# Fitting a nanobody to the helical face of a PIN domain

Small side chains give a binder little to hold, and charged ones are costly to pull out of water. This site on a bacterial PIN domain protein posed both problems: its helices displayed glycine, alanine and serine among larger nonpolar groups and charged glutamate and arginine.

Target sequence: MILIDSCGWLEFLADGPLAEDFAPYFKKPEEILTPAIVIYEVTKKIWQEQGKEKALLIAAQMQQTKIVPLDINLALGAAEVAIRYGLPMADAIIYATGSAFGCRVVTSDQHFKDLPGVIYFAK

Starting nanobody (VHH): EVQLVESGGGLVQAGGSLRLSCAASGSISDALSMGWYRQAPGKQRVVVASIFEFGTPFYSNSVKGRFTISRDNAKNTVYLQMNSLKPEDTAVYYCWLLNEKGDIYWGQGTQVTVSS

Structure prediction before any mutation:
């Protein structure tokens, strides 16, 4: 299983400059781990740029992946990683979810660049 | 490279307890996380519990309150105490370790069978 960060979803869905780098990770949706906060971030961005109908269609497609809600245990783990690595709240929740499930994080967000267990693509 | 060896599986009646152990061939002090997945017959592997580097546990909803994960860095071992076992807990239990480089290592698994 692999965790694809919000930026990876957006690049792939928009056929952006990094779409080909992220594409291999989308081949098996059942092997993608998706924190619920990633659904929030992707849905909000698509809604703002392309409207509600498209955003909800994309959110439905994302639900073919393994969805992980934020619970108390994950929140505590996210606090641990935020303090250890100086991560903003959303990034800490994403990273802790990956750590809790033994998953690497695939991203182009510079906050993750030097963290262990990260597959990083630079713009 | 790290090798992981699970032990402590077996047959137990519903309501019983088992303690699984996972011994690592090297130091676990710098592991980002360690944990347990399980695979029931004909099902995909699912997370059971994990423990972060500094001891924060994570539990799946199906085992929360019944299972306890712990780690002993001096013995390079992670434990899963399983109480109030149900037939639904019948599976092969796999230990895993995520190292500081992001590599994941798996054990070979130990069978847990809970009879009604």
């Amino acid at each position: 299983m692999i965790l694809i960060d919000s930026c990876g979803w957006l690049e792939f869905l928009a056929d952006g400059p990094l779409a080909e780098d992220f594409a291999p990770y989308f081949k098996k949706p059942e092997e993608i781990l998706t924190p619920a906060i990633v659904i929030y971030e992707v849905t909000k961005k698509i809604w703002q740029e392309q409207g509600k109908e498209k955003a909800l269609l994309i959110a439905a497609q994302m639900q073919q992946t393994k969805i992980v809600p934020l619970d108390i245990n994950l929140a505590l783990g996210a606090a641990e990683v935020a303090i250890r690595y100086g991560l903003p709240m959303a990034d800490a929740i994403i990273y802790a979810t990956g750590s809790a499930f033994g998953c690497r994080v695939v991203t182009s967000d510079q906050h993750f660049k030097d963290l262990p267990g990260v597959i990083y693509f630079a713009k | 490279e790290v090798q992981l060896v699970e032990s402590g599986g077996g047959l137990v009646q519903a309501g019983g307890s088992l303690r699984l152990s996972c011994a690592a061939s090297g130091s676990i002090s710098d592991a980002l996380s360690m944990g347990w997945y399980r695979q029931a017959p004909g099902k995909q592997r699912v997370v059971v519990a994990s423990i972060f580097e500094f001891g924060t546990p994570f539990y799946s909803n199906s085992v929360k309150g019944r299972f306890t994960i712990s780690r002993d860095n001096a013995k390079n071992t992670v434990y899963l105490q399983m109480n109030s076992l149900k037939p639904e807990d019948t599976a092969v239990y796999y230990c895993w370790l995520l190292n500081e480089k992001g590599d994941i290592y798996w054990g070979q698994g130990t069978q847990v069978t809970v009879s009604s």

Residues are numbered sequentially along each chain, not by an antibody scheme. Each candidate made one swap in the template, meaning the best design up to that point, and was compared with it. All structures and binding effects were computed, not measured.

## 1. S33T

With S33T, the nanobody's predicted grip on the target tightened greatly. In CDR1, Ser33 had rested against the target's Ser99 and hydrogen bonded to its backbone. Thr33 kept the packing without the bond, so the contacts alone did not explain the gain. Its extra methyl group may have improved the fit or steadied the loop. This candidate became the template.

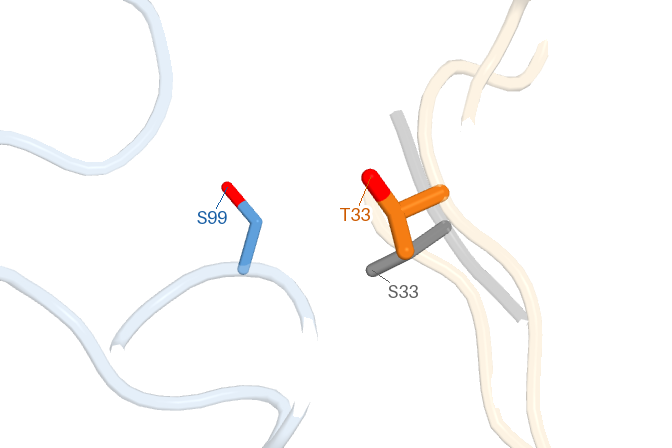
S33T beside the target's Ser99, with the old side chain in gray, the new one in orange and the target in blue. Only one of the repeated predictions is pictured each time, with dashes for its possible hydrogen bonds; a bond that most other predictions lack is treated as absent in the text.

## 2. G55A

Predicted binding dropped sharply with G55A. The binder's Gly55, in CDR2, had only grazed the target's Glu80, and with alanine there the complex could not be modelled reliably. Glycine allows backbone shapes that other residues resist, and this loop may have needed one.

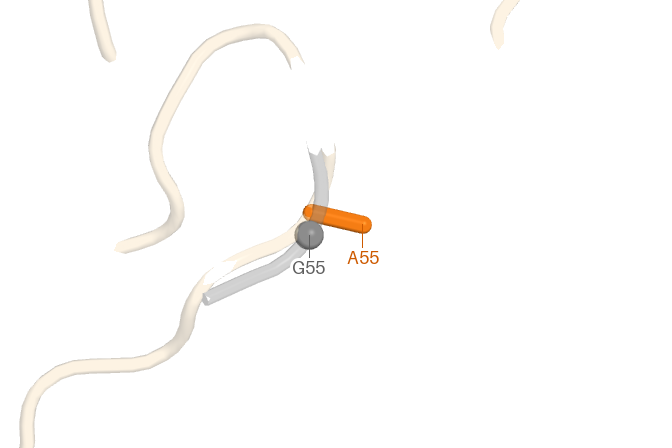
G55A, with no target residue near enough to be drawn.

## 3. F52L

Taking on F52L cost the binder much of its predicted affinity. Phe52 in CDR2 had spread across the target's Gly77, Glu80, Val81, Ala96, Ser99 and Ala100, whereas leucine reached only Gly77 and Glu80. The binder also lost backbone hydrogen bonds from Glu53 and Thr56 to Glu80, and its Phe58 left the target's Asn73. The broad ring probably helped seat the whole loop.

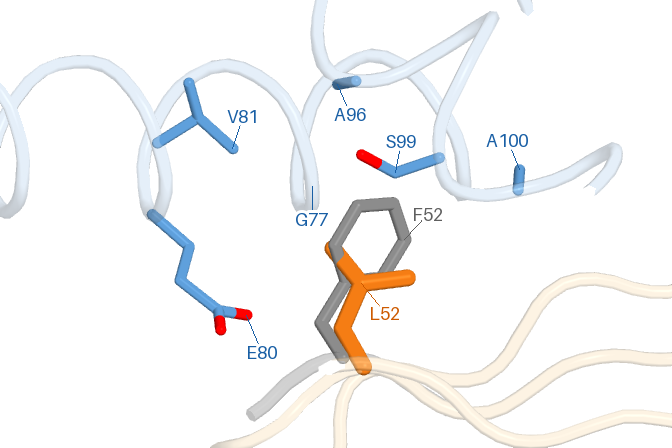
F52L among the target's Gly77, Glu80, Val81, Ala96, Ser99 and Ala100.

## 4. I104N

For I104N, the affinity forecast was steeply down. The binder's Ile104, in CDR3, had lain against the target's Gly102, which asparagine hardly reached. The binder's Trp96 also lost touch with the target's Ala100. A polar amide was likely a poor substitute for hydrocarbon over this stretch of bare backbone.

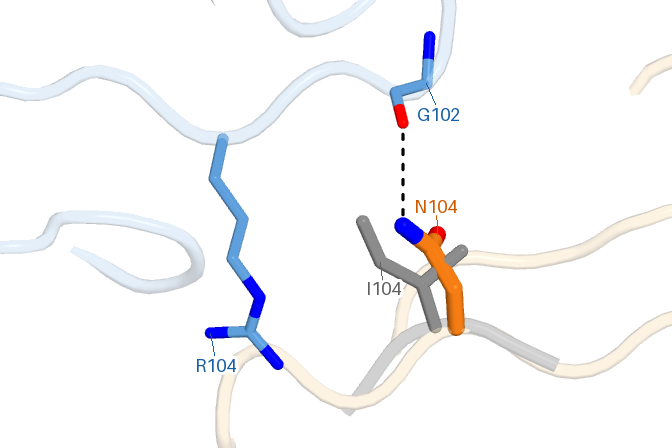
I104N near the target's Gly102 and Arg104.

## 5. F52M

The modelled grip of the F52M variant loosened greatly. Methionine held the target's Gly77, Glu80 and Val81 but missed Ala96, Ser99 and Ala100. The neighbouring CDR2 contacts lost with leucine vanished again, although the binder's Thr56 now touched Gly77. Both replacements were nonpolar, which suggested that the ring's size and flatness mattered.

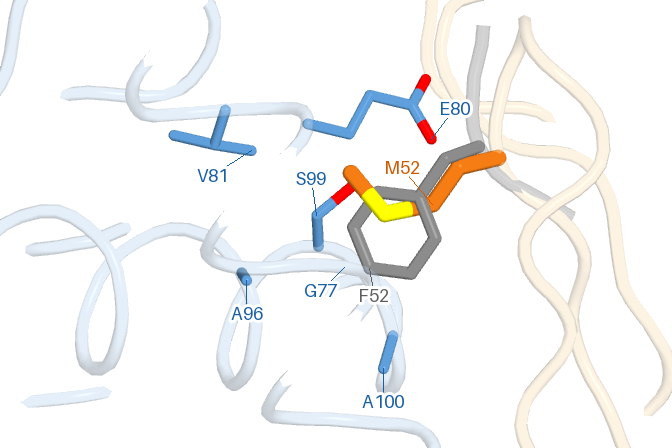
F52M among the target's Gly77, Glu80, Val81, Ala96, Ser99 and Ala100.

## 6. T33Y

Given T33Y, computed binding fell a long way. Tyrosine kept threonine's contact with the target's Ser99 and added Tyr95, but the backbone of the binder's Thr56 lost its hydrogen bond to the target's Glu80. Making room for a large ring in CDR1 may have nudged CDR2 out of place. Thr33 stayed in the template.

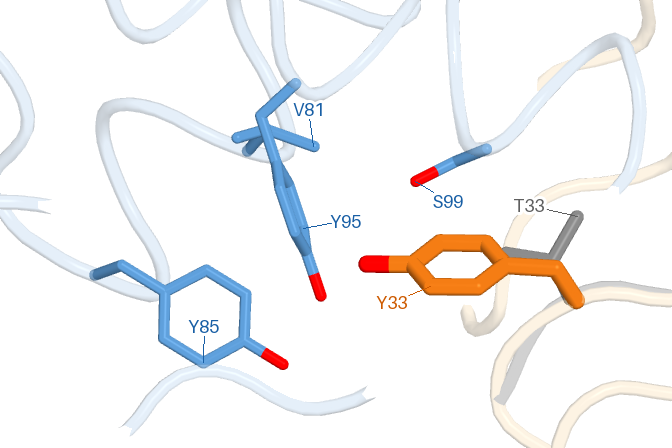
T33Y with the target's Val81, Tyr85, Tyr95 and Ser99.

## 7. I104V

Adopting I104V led to a predicted loss of binding, though a smaller one than with asparagine. Valine kept isoleucine's branched, nonpolar character but only brushed the target's Gly102. Being a carbon shorter, it probably lacked the reach to pack there.

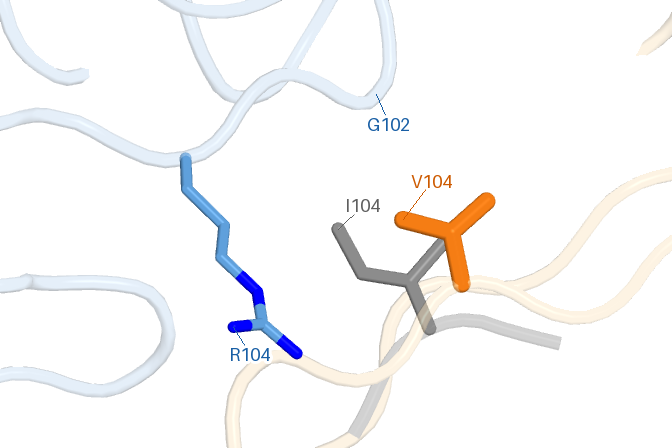
I104V near the target's Gly102 and Arg104.

## 8. W96K

W96K came back with far lower predicted affinity. Trp96 in CDR3 had covered the target's Ala100, Phe101 and Gly102, where a helix gave way to a loop. The lysine variant had no trustworthy placement on the target. A slim, charged chain presumably suited this largely nonpolar patch much less than a wide indole did.

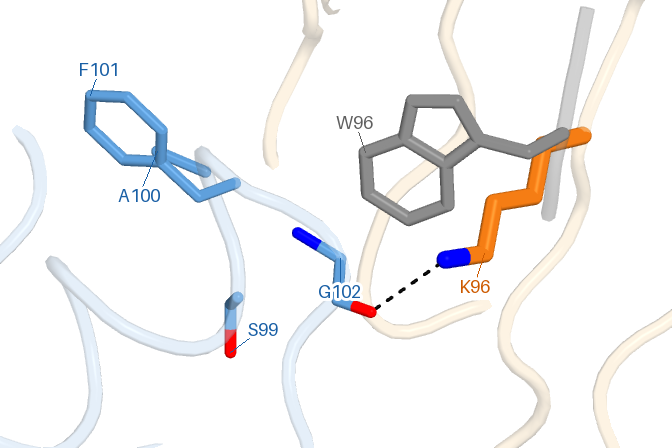
W96K beside the target's Ser99, Ala100, Phe101 and Gly102.

## 9. L32M

The predicted hold on the target loosened with L32M. Leu32 in CDR1 had leaned on the target's Pro116, in a loop, while methionine met the helical Tyr85 instead. Compact leucine against the proline ring appeared to be the better pairing, perhaps because flexible methionine cost more to pin down.

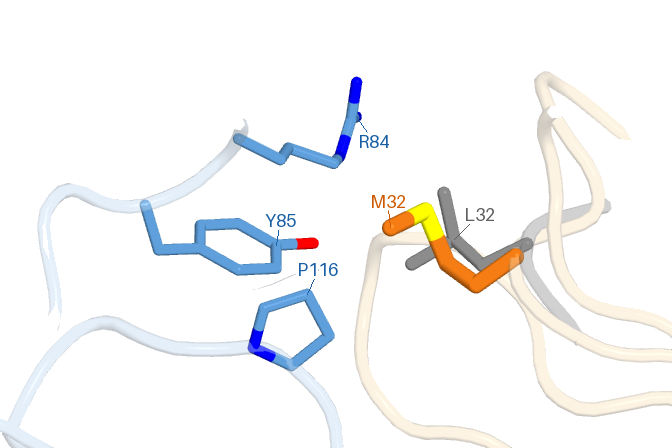
L32M with the target's Arg84, Tyr85 and Pro116.

## 10. E53R

With E53R, modelled binding plunged. Glu53 in CDR2 had formed a salt bridge with the target's Arg84 and a backbone hydrogen bond to Glu80. Arginine lost both, and although it touched Arg84, it brought positive charges together. The binder's Thr56 lost its backbone bond to Glu80 too. Trading attraction for repulsion was the likely cause.

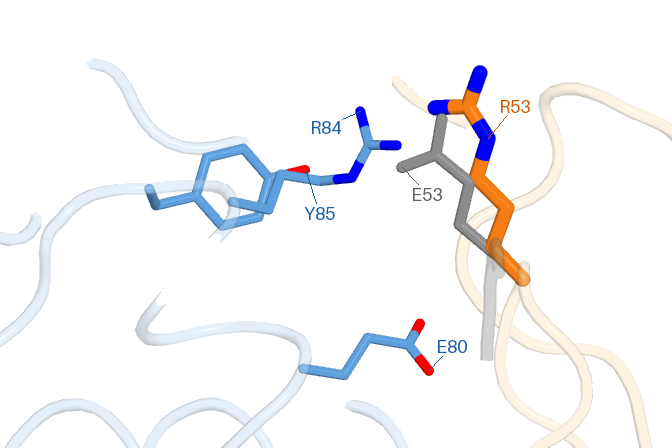
E53R beside the target's Glu80, Arg84 and Tyr85.

## 11. F54V

Giving the binder F54V produced a large loss of predicted binding. Phe54 in CDR2 had lain against the target's Glu80 and Arg84, whose carbon stems offered nonpolar surface despite their charged tips. Valine kept the packing and backbone bond with Glu80 but fell short of Arg84.

Elsewhere, the binder's Glu53 and Thr56 lost their backbone bonds to Glu80, its Leu32 left the target's Pro116, and its Pro57 gained a backbone bond to the target's Asn73. Such scattered changes suggested that the nanobody had shifted.

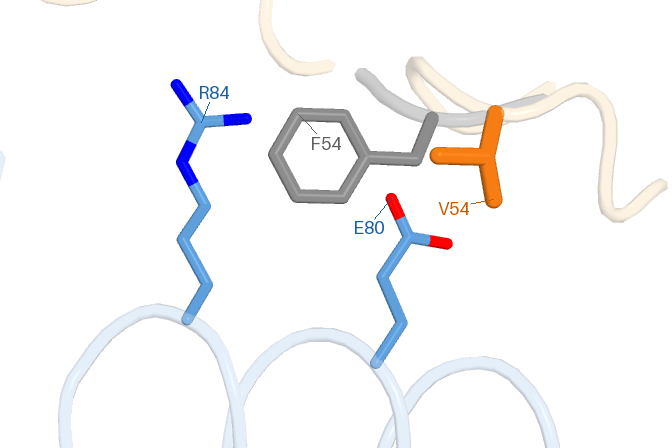
F54V against the target's Glu80 and Arg84.

## 12. G102L

The affinity prediction for G102L pointed sharply down. The binder's own Gly102, in CDR3, had made a backbone hydrogen bond to the target's Arg104. Leucine kept it and added packing against the target's Pro116 and Gly117, so the contacts did not account for the loss. Strain in a turn suited to glycine was one possibility.

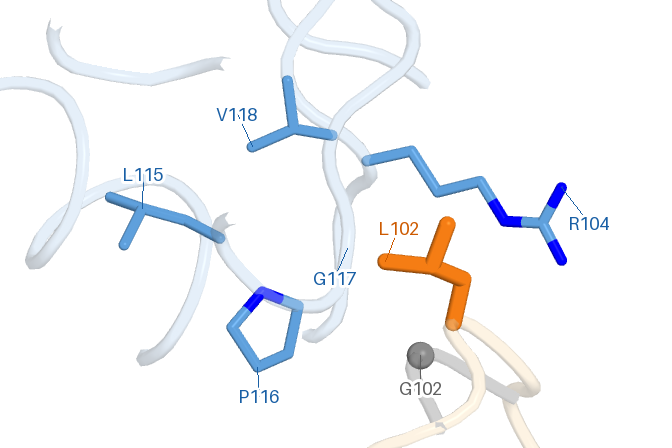
G102L near the target's Arg104, Leu115, Pro116, Gly117 and Val118.

## 13. W96L

The computed grip of the W96L variant weakened severely, and no dependable bound structure emerged. Unlike lysine, leucine brought no charge to the target's Ala100, Phe101 and Gly102. That pointed to the missing indole surface as the shared problem.

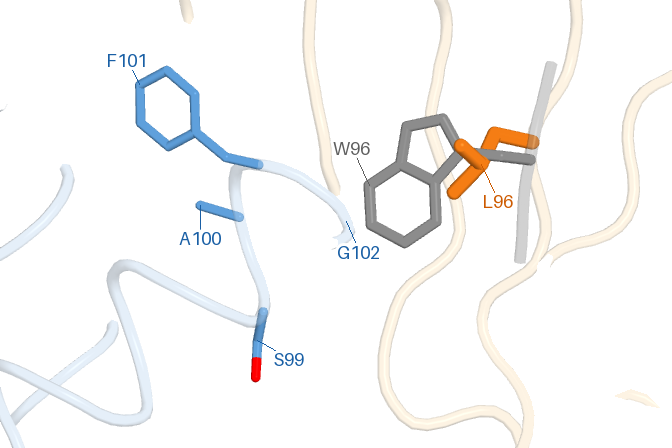
W96L beside the target's Ser99, Ala100, Phe101 and Gly102.

## 14. F58Y

Predicted binding rose with F58Y. In CDR2, tyrosine sat against the same target residues as phenylalanine: Asn73, Leu74, Ala100 and Phe101. No new contact at this position explained the gain, though the hydroxyl may have suited the polar edge of the patch while the ring preserved the packing. This candidate became the template, carrying both Thr33 and Tyr58.

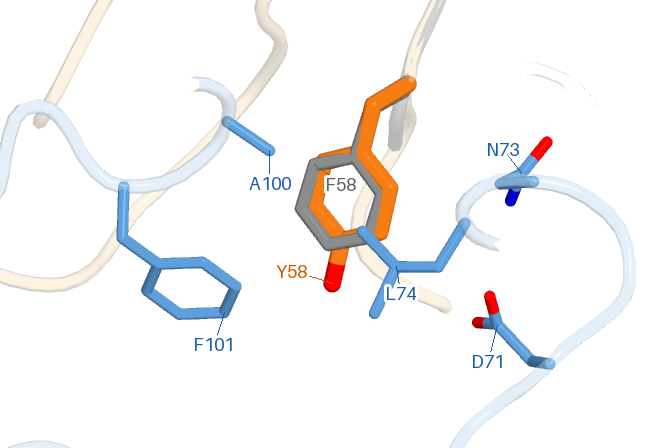
F58Y among the target's Asp71, Asn73, Leu74, Ala100 and Phe101.

## 15. Y58L

Introducing Y58L brought a heavy loss of modelled binding, and the complex was too uncertain for new contacts to be read. Leucine was nonpolar, but probably too short and rounded to stretch from the target's Asn73 and Leu74 across to Ala100 and Phe101, as either ring had.

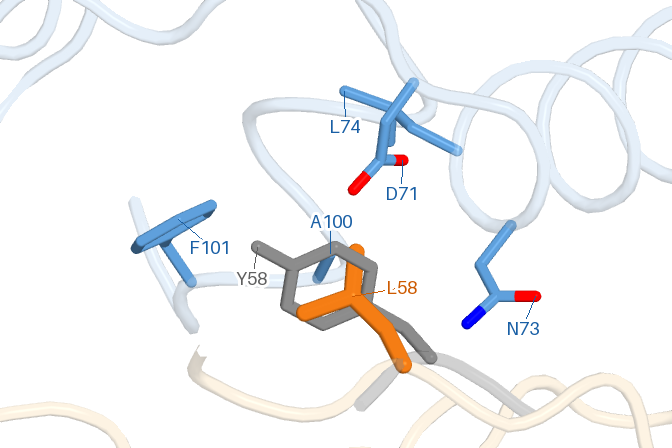
Y58L among the target's Asp71, Asn73, Leu74, Ala100 and Phe101.

## 16. W96M

For W96M, expected affinity was far below the template's. Once again, the nanobody could not be placed with confidence. Methionine offered more length and flexibility than leucine, yet it apparently could not replace a rigid aromatic face over the target's Ala100, Phe101 and Gly102.

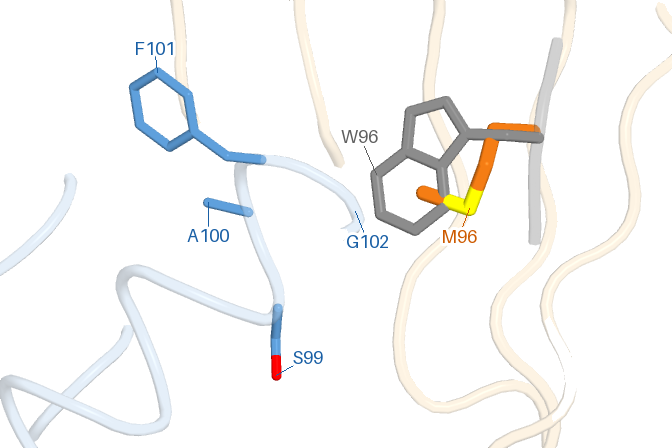
W96M beside the target's Ser99, Ala100, Phe101 and Gly102.

## 17. Y58D

The predicted grip slackened drastically with Y58D, leaving no reliable model of the interface. Aspartate removed the ring that had covered the target's Leu74 and Phe101. Burying a charge there, near the target's Asp71, might have added a penalty, although leucine had fared badly without one.

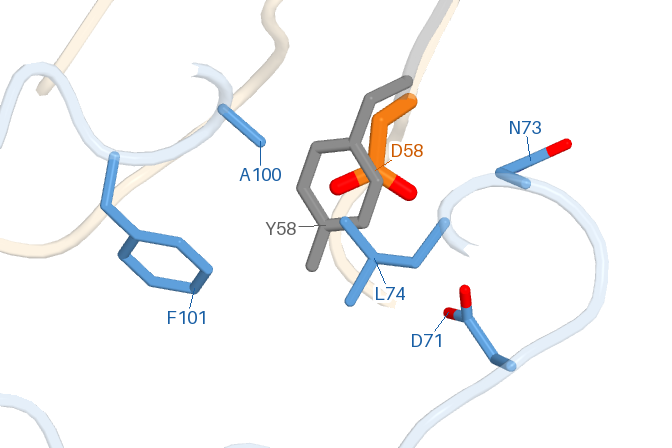
Y58D among the target's Asp71, Asn73, Leu74, Ala100 and Phe101.

## What this target wants from a binder

The best design was candidate 14, S33T+F58Y, which was predicted to bind far better than the starting nanobody.

Final sequence: EVQLVESGGGLVQAGGSLRLSCAASGSISDALTMGWYRQAPGKQRVVVASIFEFGTPYYSNSVKGRFTISRDNAKNTVYLQMNSLKPEDTAVYYCWLLNEKGDIYWGQGTQVTVSS

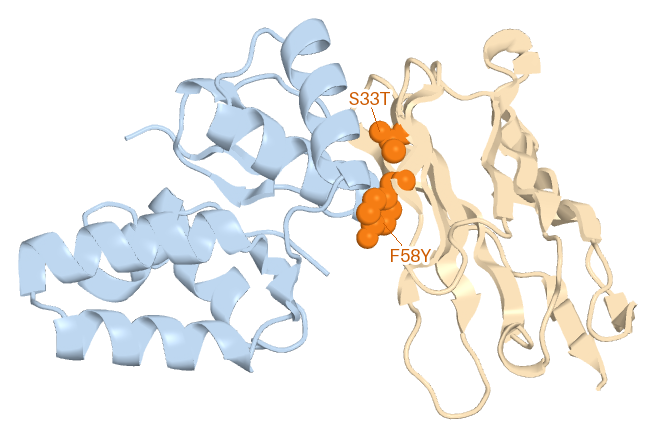
The whole final complex, with the target in pale blue, the binder in pale orange and the S33T+F58Y side chains as orange spheres.

The predictions favored aromatic rings laid across the target's helices. The binder's Phe52 covered the small residues around Gly77 and Ala100, Phe54 lay along Glu80 and Arg84, Tyr58 bridged Leu74 and Phe101, and Trp96 covered Ala100 through Gly102. Every nonaromatic replacement tried at these binder positions was predicted to be much worse.

Polar contacts accompanied the rings. The favored design kept an acidic Glu53 opposite the target's Arg84, with hydrogen bonds from its Glu53, Phe54 and Thr56 to the target's Glu80. The binder's Tyr37 and Ser50 bonded to the target backbone at Phe101 and Ala100, respectively, though neither was varied. Elsewhere on the binder, the predictions preferred compact threonine at 33, leucine at 32 and isoleucine at 104, which in the final model rested against the target's Arg104.

They argued against a positive charge at binder position 53, a bulky ring at 33, a shorter or polar side chain at 104, and replacing the binder's Gly55 or Gly102. Touching more of the target was no guarantee of progress: both predicted gains came from small additions that kept a residue's existing packing partners.